A phenylalanine on the target's last helix faces the binder, offering its aromatic ring beside a strand whose backbone is free to pair. The target is the nucleoside 2-deoxyribosyltransferase of Marivirga sericea, and the design is a 74-residue minibinder.

Target sequence: MTTVQRNKTIFFTDIQQVLKCDIFLFVLDGRVPDEGACFELGIAYTQKFLSESSKQILGLHTDIRASFLDSKLNAMIEEPFHAIFSSPKDLFIFLLE

Starting binder: SNPVRRQIEEKGVKIYIARVSREMADELVSTFVDVKRGPFDMPIKSVVREEGPDEIVYTITLEQGSRIEVRVPN

Predicted structure:
């Protein structure tokens, strides 16, 4: 399998999993959001926008350095989320309550 | 109640996690298992971790039979 063929397979496989999931969780840690995750976020939101999907789009931002810095999440990235959590425990309590 | 909680109880749920390291994925699943054993009284029967070339899949089976599938692409 060539590198190009492998990348194409990974892309389509990941897209199928994004479309099939009930919960899309984006881990936002780092100085900037991951480009690939942002693309997948757009797909998940578009699916939800165009249909009656019950998919939940959730963020997790645990990077304590970003919490102490004046960092701003782009509105195009922030708006698709139902909620963004600062700890894994709070996320899982939300899911189970 | 949260619609996700209801879905877990009735038929299970699929979670896709974007942008996470293998180490952090293990930590997130471990945290979830700990929360489920706490005051929420939803006992876990098994956790199976399957690592493939392109993804890691965690299958969490509850004692009552439903499954939570967590997919983490590489």
């Amino acid at each position: 399998m060539t590198t190009v063929q492998r990348n194409k397979t990974i892309f389509f496989t990941d897209i199928q999993q994004v479309l099939k999931c009930d919960i899309f969780l984006f881990v936002l840690d780092g100085r900037v959001p991951d480009e690939g995750a942002c693309f997948e976020l757009g797909i998940a939101y578009t699916q939800k926008f165009l249909s009656e999907s019950s998919k939940q789009i959730l963020g997790l931002h645990t990077d304590i350095r970003a919490s102490f810095l004046d960092s701003k999440l782009n509105a195009m990235i922030e708006e698709p989320f139902h909620a963004i959590f600062s700890s894994p425990k709070d996320l899982f309590i939300f899911l189970l309550e | 109640s949260n619609p996700v909680r209801r879905q877990i109880e009735e038929k299970g749920v699929k979670i896709y996690i974007a942008r996470v390291s293998r180490e952090m994925a293990d930590e997130l699943v471990s945290t979830f298992v700990d929360v489920k054993r706490g005051p929420f009284d939803m006992p876990i029967k098994s956790v199976v971790r399957e690592e493939g070339p392109d993804e890691i899949v965690y299958t969490i089976t509850l004692e009552q039979g439903s499954r939570i599938e967590v997919r983490v692409p590489n």

That phenylalanine is the target's F92, which the binder's second helix covers, while the binder's first strand pairs with the target's strand at I23 and L25. All structures and binding effects here are computed, and none has been tested by experiment. Every edit is to the binder.

## Step 1: position 31

T31->L leaves predicted binding about level, and threonine stays. Both side chains rest against the target's P88 and F92 from the binder's second helix, so the extra hydrophobic bulk finds no new partner.

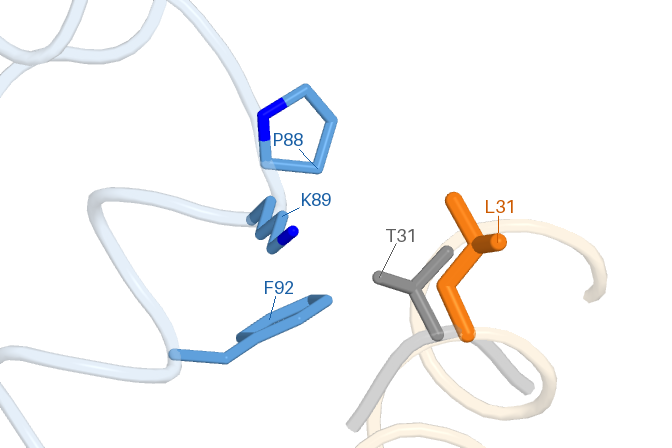
T31->L beside the target's P88, K89 and F92, with the old side chain gray, the new one orange and target residues blue. Dashes in these pictures mark polar contacts in a single prediction; the text follows the consensus of the predictions, so the two can differ.

## Step 2: position 20

V20->A is predicted to strengthen binding and becomes the best design so far. In the loop after the binder's first strand, valine packs against the target's V27, which alanine only grazes. Elsewhere, the binder's N2 gains contact with the target's L95. The smaller side chain may let the binder settle more comfortably.

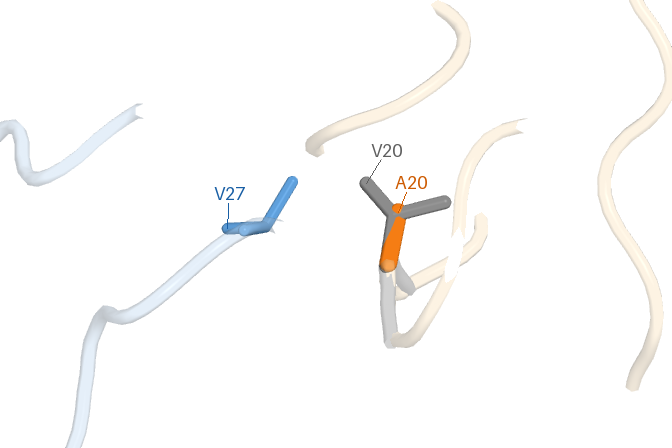
V20->A next to the target's V27.

## Step 3: position 40

F40->M makes no real difference in the prediction and is dropped. The loop phenylalanine lies on the target's I93 and L96, whereas methionine finds no lasting partner. The binder's N2 and K36 also lose their packing on the target's L95 and L96, so these contacts appear dispensable.

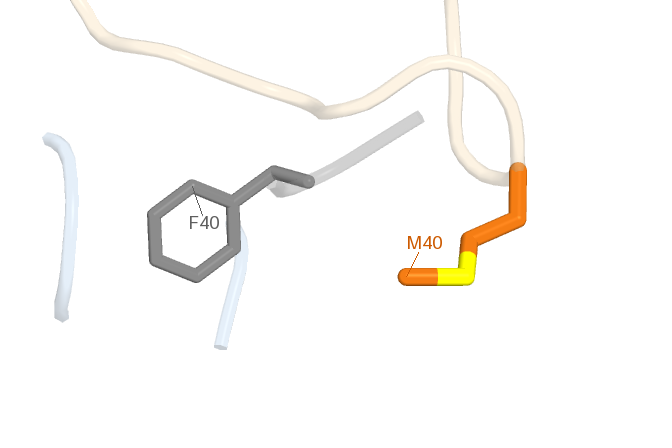
F40->M, with the old binder laid onto the new pose and no target residue close enough to draw.

## Step 4: positions 14, 15 and 18

K14->R + I15->V + A18->V comes out behind in the prediction and is discarded. All lie on the binder's first strand, whose backbone pairing survives. Arginine brings its positive charge near the target's K20, V15 still touches the target's I23, and the binder's V18 keeps the target's F24 but loses A37. The binder's Y16 also gives up its hydrogen bond to the target's E40. Charge repulsion may contribute, but no edit is isolated.

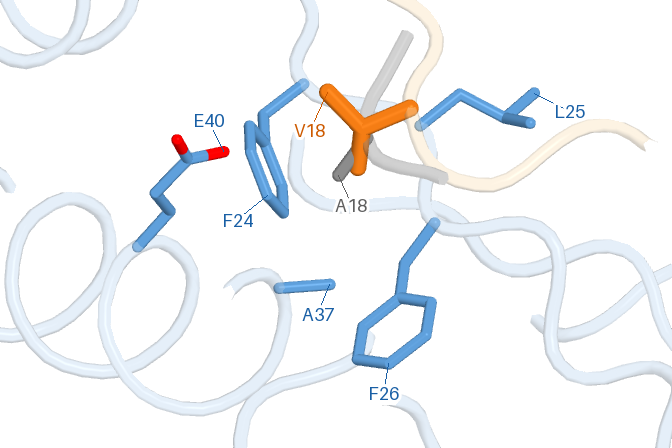
A18->V among the target's F24, L25, F26, A37 and E40.

## Step 5: positions 1, 15 and 19

With S1->I + I15->L + R19->P, the design is less likely to bind, by the model, and is set aside. Position 1 still only brushes the target's E97, and leucine keeps the contact with the target's I23. Loop residue R19 forms a salt bridge with the target's D34; proline touches D34 and V27 but cannot pair charges. The binder's A18 also leaves the target's F24 and A37. The lost bridge and a stiffer loop are plausible causes.

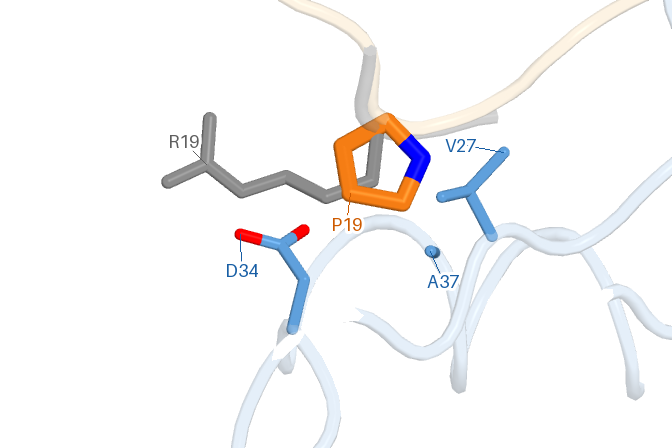
R19->P near the target's V27, D34 and A37.

## Step 6: position 28

L28->R is predicted to bind far worse, so leucine remains. From the binder's second helix, it fills a nonpolar patch formed by the target's L60, P88 and F92. Arginine trades this for a salt bridge with the target's D29 and a hydrogen bond to T62. These polar gains apparently cannot repay the lost hydrophobic packing.

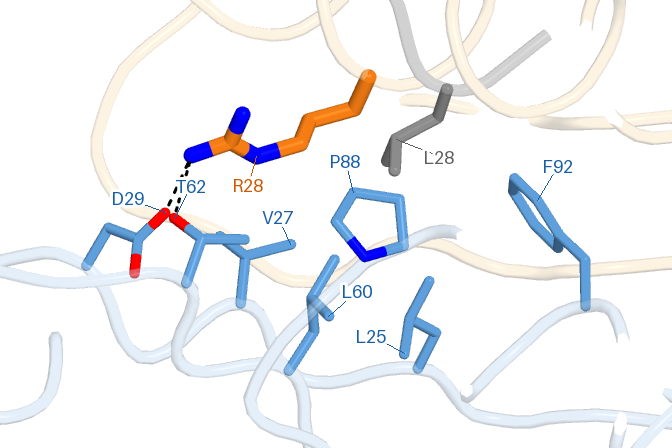
L28->R amid the target's L25, V27, D29, L60, T62, P88 and F92.

## Step 7: position 53

P53->Y has little effect on predicted binding and is not kept. The loop proline has no stable contact with the target, and tyrosine merely skims the target's R6, probably too lightly to matter.

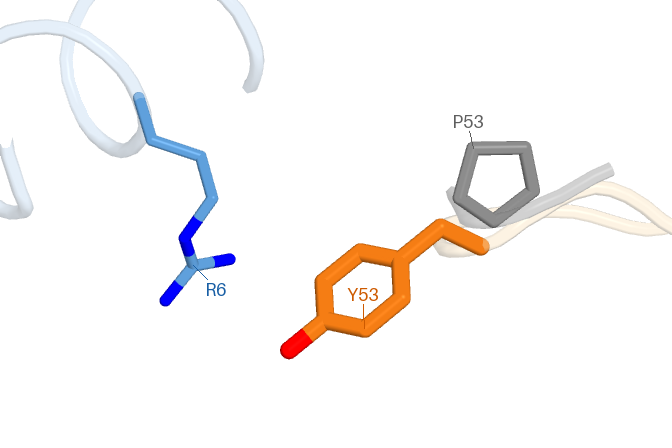
P53->Y near the target's R6.

## Step 8: positions 5, 17 and 19

R5->F + I17->L + R19->E is predicted to weaken binding and goes no further. On the binder's first helix, phenylalanine still packs against the target's L96 but loses arginine's hydrogen bond to that residue's backbone. L17 adds the target's V27 to its contact with L25. Glutamate touches the target's F26 and hydrogen-bonds to the backbone of D34, yet replaces the salt bridge with like charges close together. Both rejected changes at position 19 remove that bridge, which suggests it matters, though neither comes alone.

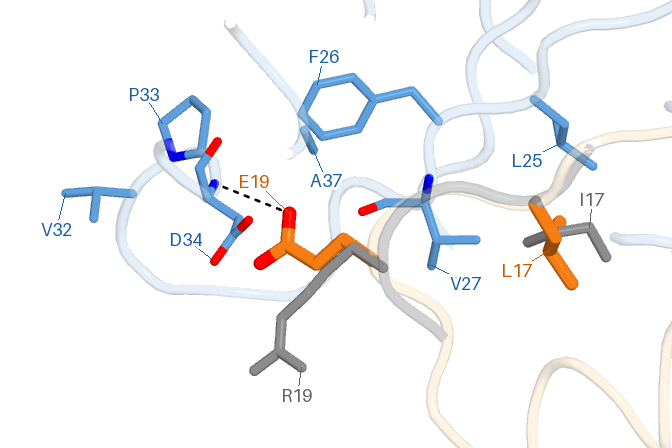
R19->E + I17->L alongside the target's L25, F26, V27, V32, P33, D34 and A37.

## Step 9: position 67

The prediction is essentially unmoved by R67->Q, and arginine stays. Neither residue makes steady contact with the target from this part of the binder's fourth strand.

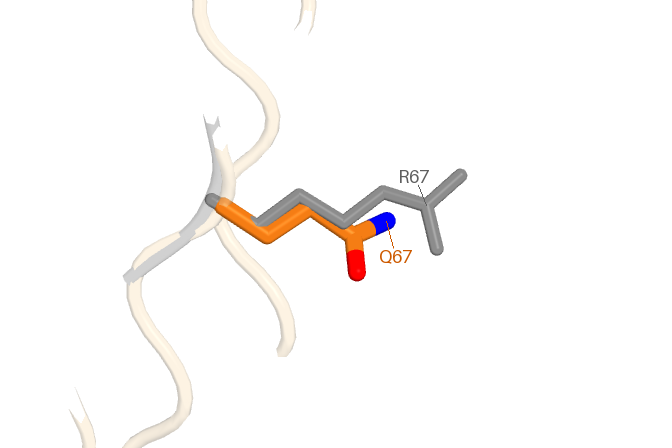
R67->Q, with no target residue near enough to draw.

## Step 10: position 12

G12->L comes out behind in the prediction, so glycine is retained. Either residue makes only glancing contact with the target's D22, but with leucine the binder's neighboring V13 stops packing there. Glycine may allow a loop conformation that positions the start of the pairing strand.

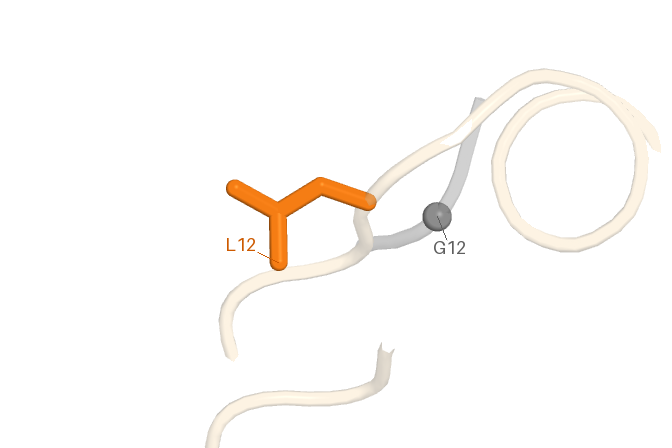
G12->L, with no target residue within drawing range.

## Step 11: positions 4, 15 and 32

V4->L + I15->Q + F32->R is far less likely to bind, by the model, and is rejected. Beforehand, the binder's V4 packs against the target's I23, Q56 and L95, its I15 against I23, and its F32 against F92 and L96. The variant cannot be placed reliably, so its contacts are unknown. Putting polar groups on hydrophobic surfaces is a likely problem, although the blame cannot be divided.

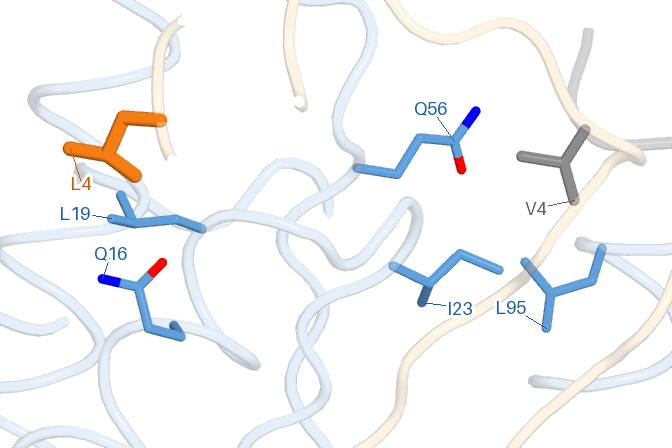
V4->L, with the variant laid onto the earlier design's pose, near the target's Q16, L19, I23, Q56 and L95.

## Step 12: positions 5, 14 and 40

R5->Y + K14->H + F40->V is predicted to bind worse and is not carried forward. Tyrosine stays against the target's L96 but loses the hydrogen bond to its backbone. Histidine preserves the strand pairing and adds contact with the target's C21, while valine loses the target's I93 and L96. Since methionine loses the same contacts without penalty in step 3, suspicion falls more on positions 5 and 14.

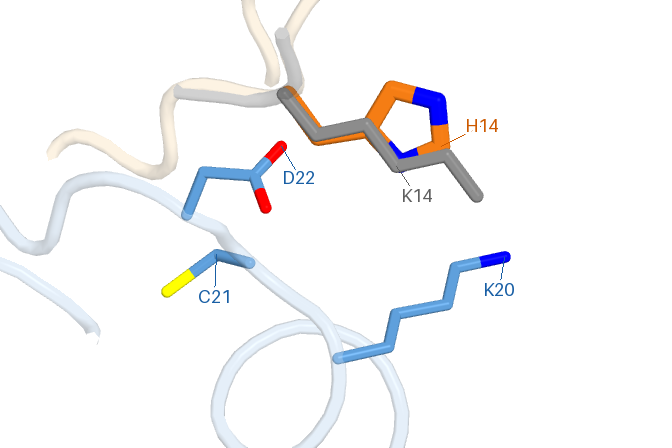
K14->H beside the target's K20, C21 and D22.

## Step 13: position 54

D54->N comes out about even in the prediction, and aspartate stays. Asparagine keeps this loop's contact with the target's I10 but gives up a salt bridge to the target's R6. That bridge seems to add little, perhaps because water competes for the charges.

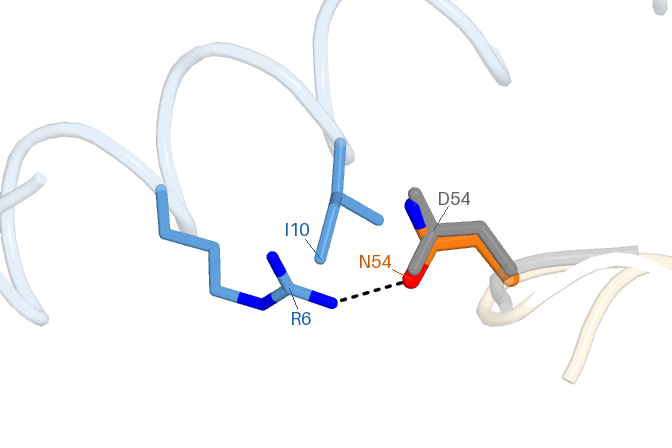
D54->N near the target's R6 and I10.

## Step 14: positions 1, 31 and 32

Predicted binding hardly shifts with S1->K + T31->S + F32->L, and the edits are dropped. Lysine, like serine, scarcely reaches the target's E97. S31 and L32 both hold the target's F92 while letting go of P88 and L96, respectively, and the binder's V4 leaves the target's Q56. The binder's V35 picks up the target's I93 and L96, which may compensate.

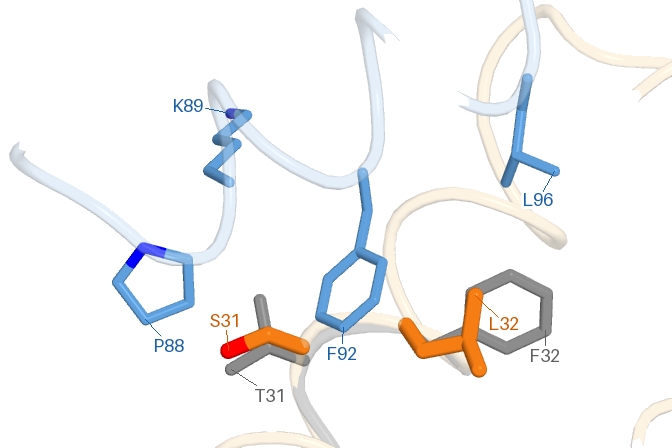
T31->S + F32->L facing the target's P88, K89, F92 and L96.

## Step 15: positions 2, 18 and 39

N2->S + A18->V + P39->D comes out ahead in the prediction and becomes the best design so far. Asparagine's hydrogen bonds to the target's Q56 and F94 backbone, and its contact with L95, give way to backbone pairing between serine and the target's E97. The binder's V18 exchanges the target's A37 for F26 while keeping F24, and its R19 gains the target's F26, V27 and A37. Position 39 has no steady target contact either way.

The binder's V4 loses the target's I23, and its Y16 loses E40. Both A18->V and the loss of the E40 hydrogen bond also occur in step 4, so neither dictates a setback. Fuller packing at the strand's end may help here, but no single edit can be credited.

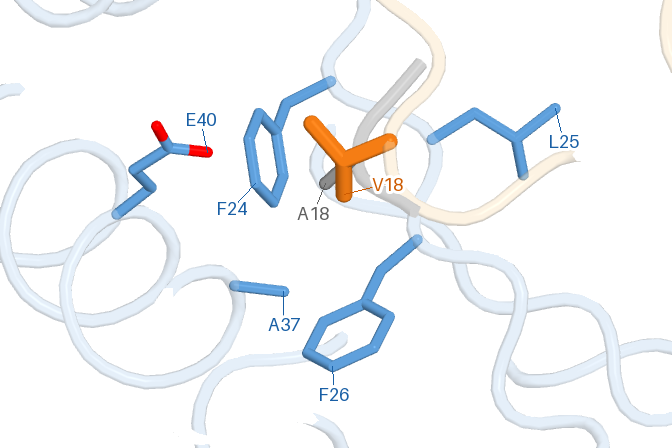
A18->V among the target's F24, L25, F26, A37 and E40.

## Step 16: position 71

R71->Q leaves predicted binding much the same and is not adopted. Glutamine still lies against the target's Q17 from the binder's fourth strand, but arginine's hydrogen bond to it disappears, apparently at little cost.

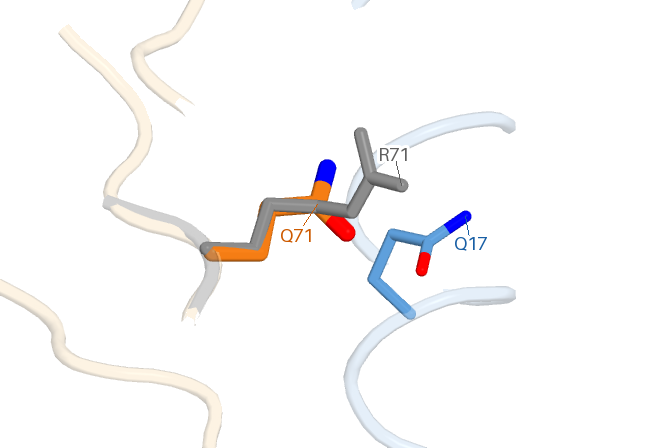
R71->Q beside the target's Q17.

## The resulting design

The overall best is the design from step 15, carrying N2->S + A18->V + V20->A + P39->D. It is predicted to bind far better than the start, with a confidently modeled interface.

Final binder: SSPVRRQIEEKGVKIYIVRASREMADELVSTFVDVKRGDFDMPIKSVVREEGPDEIVYTITLEQGSRIEVRVPN

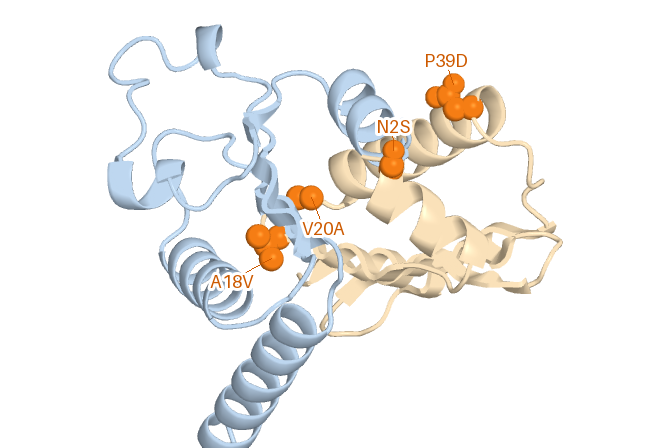
The whole final complex, with the target pale blue, the binder pale orange and side chains that differ from the start as orange spheres.

## What this target wants

The predictions favor a binder whose strand, at positions 14 to 18, pairs with the target's backbone from D22 to V27, with nonpolar side chains over I23, F24, L25 and F26. They favor glycine at binder position 12 before that strand, and a small residue at 20 after it. On the second helix, the clearest preference is for hydrophobic L28 against the target's L60, P88 and F92. Binder positions 31, 32 and 35 complete the cover of F92, with some freedom in size at 31 and 32.

Combined edits suggest, less firmly, keeping the binder's R19 for the target's D34, its R5 for the L96 backbone, and its K14. The changes tried at binder positions 40, 53, 54, 67 and 71 matter little on their own. The model argues against charged or polar groups on the hydrophobic patches, even when a new salt bridge forms, and probably against an acidic residue beside the target's D34.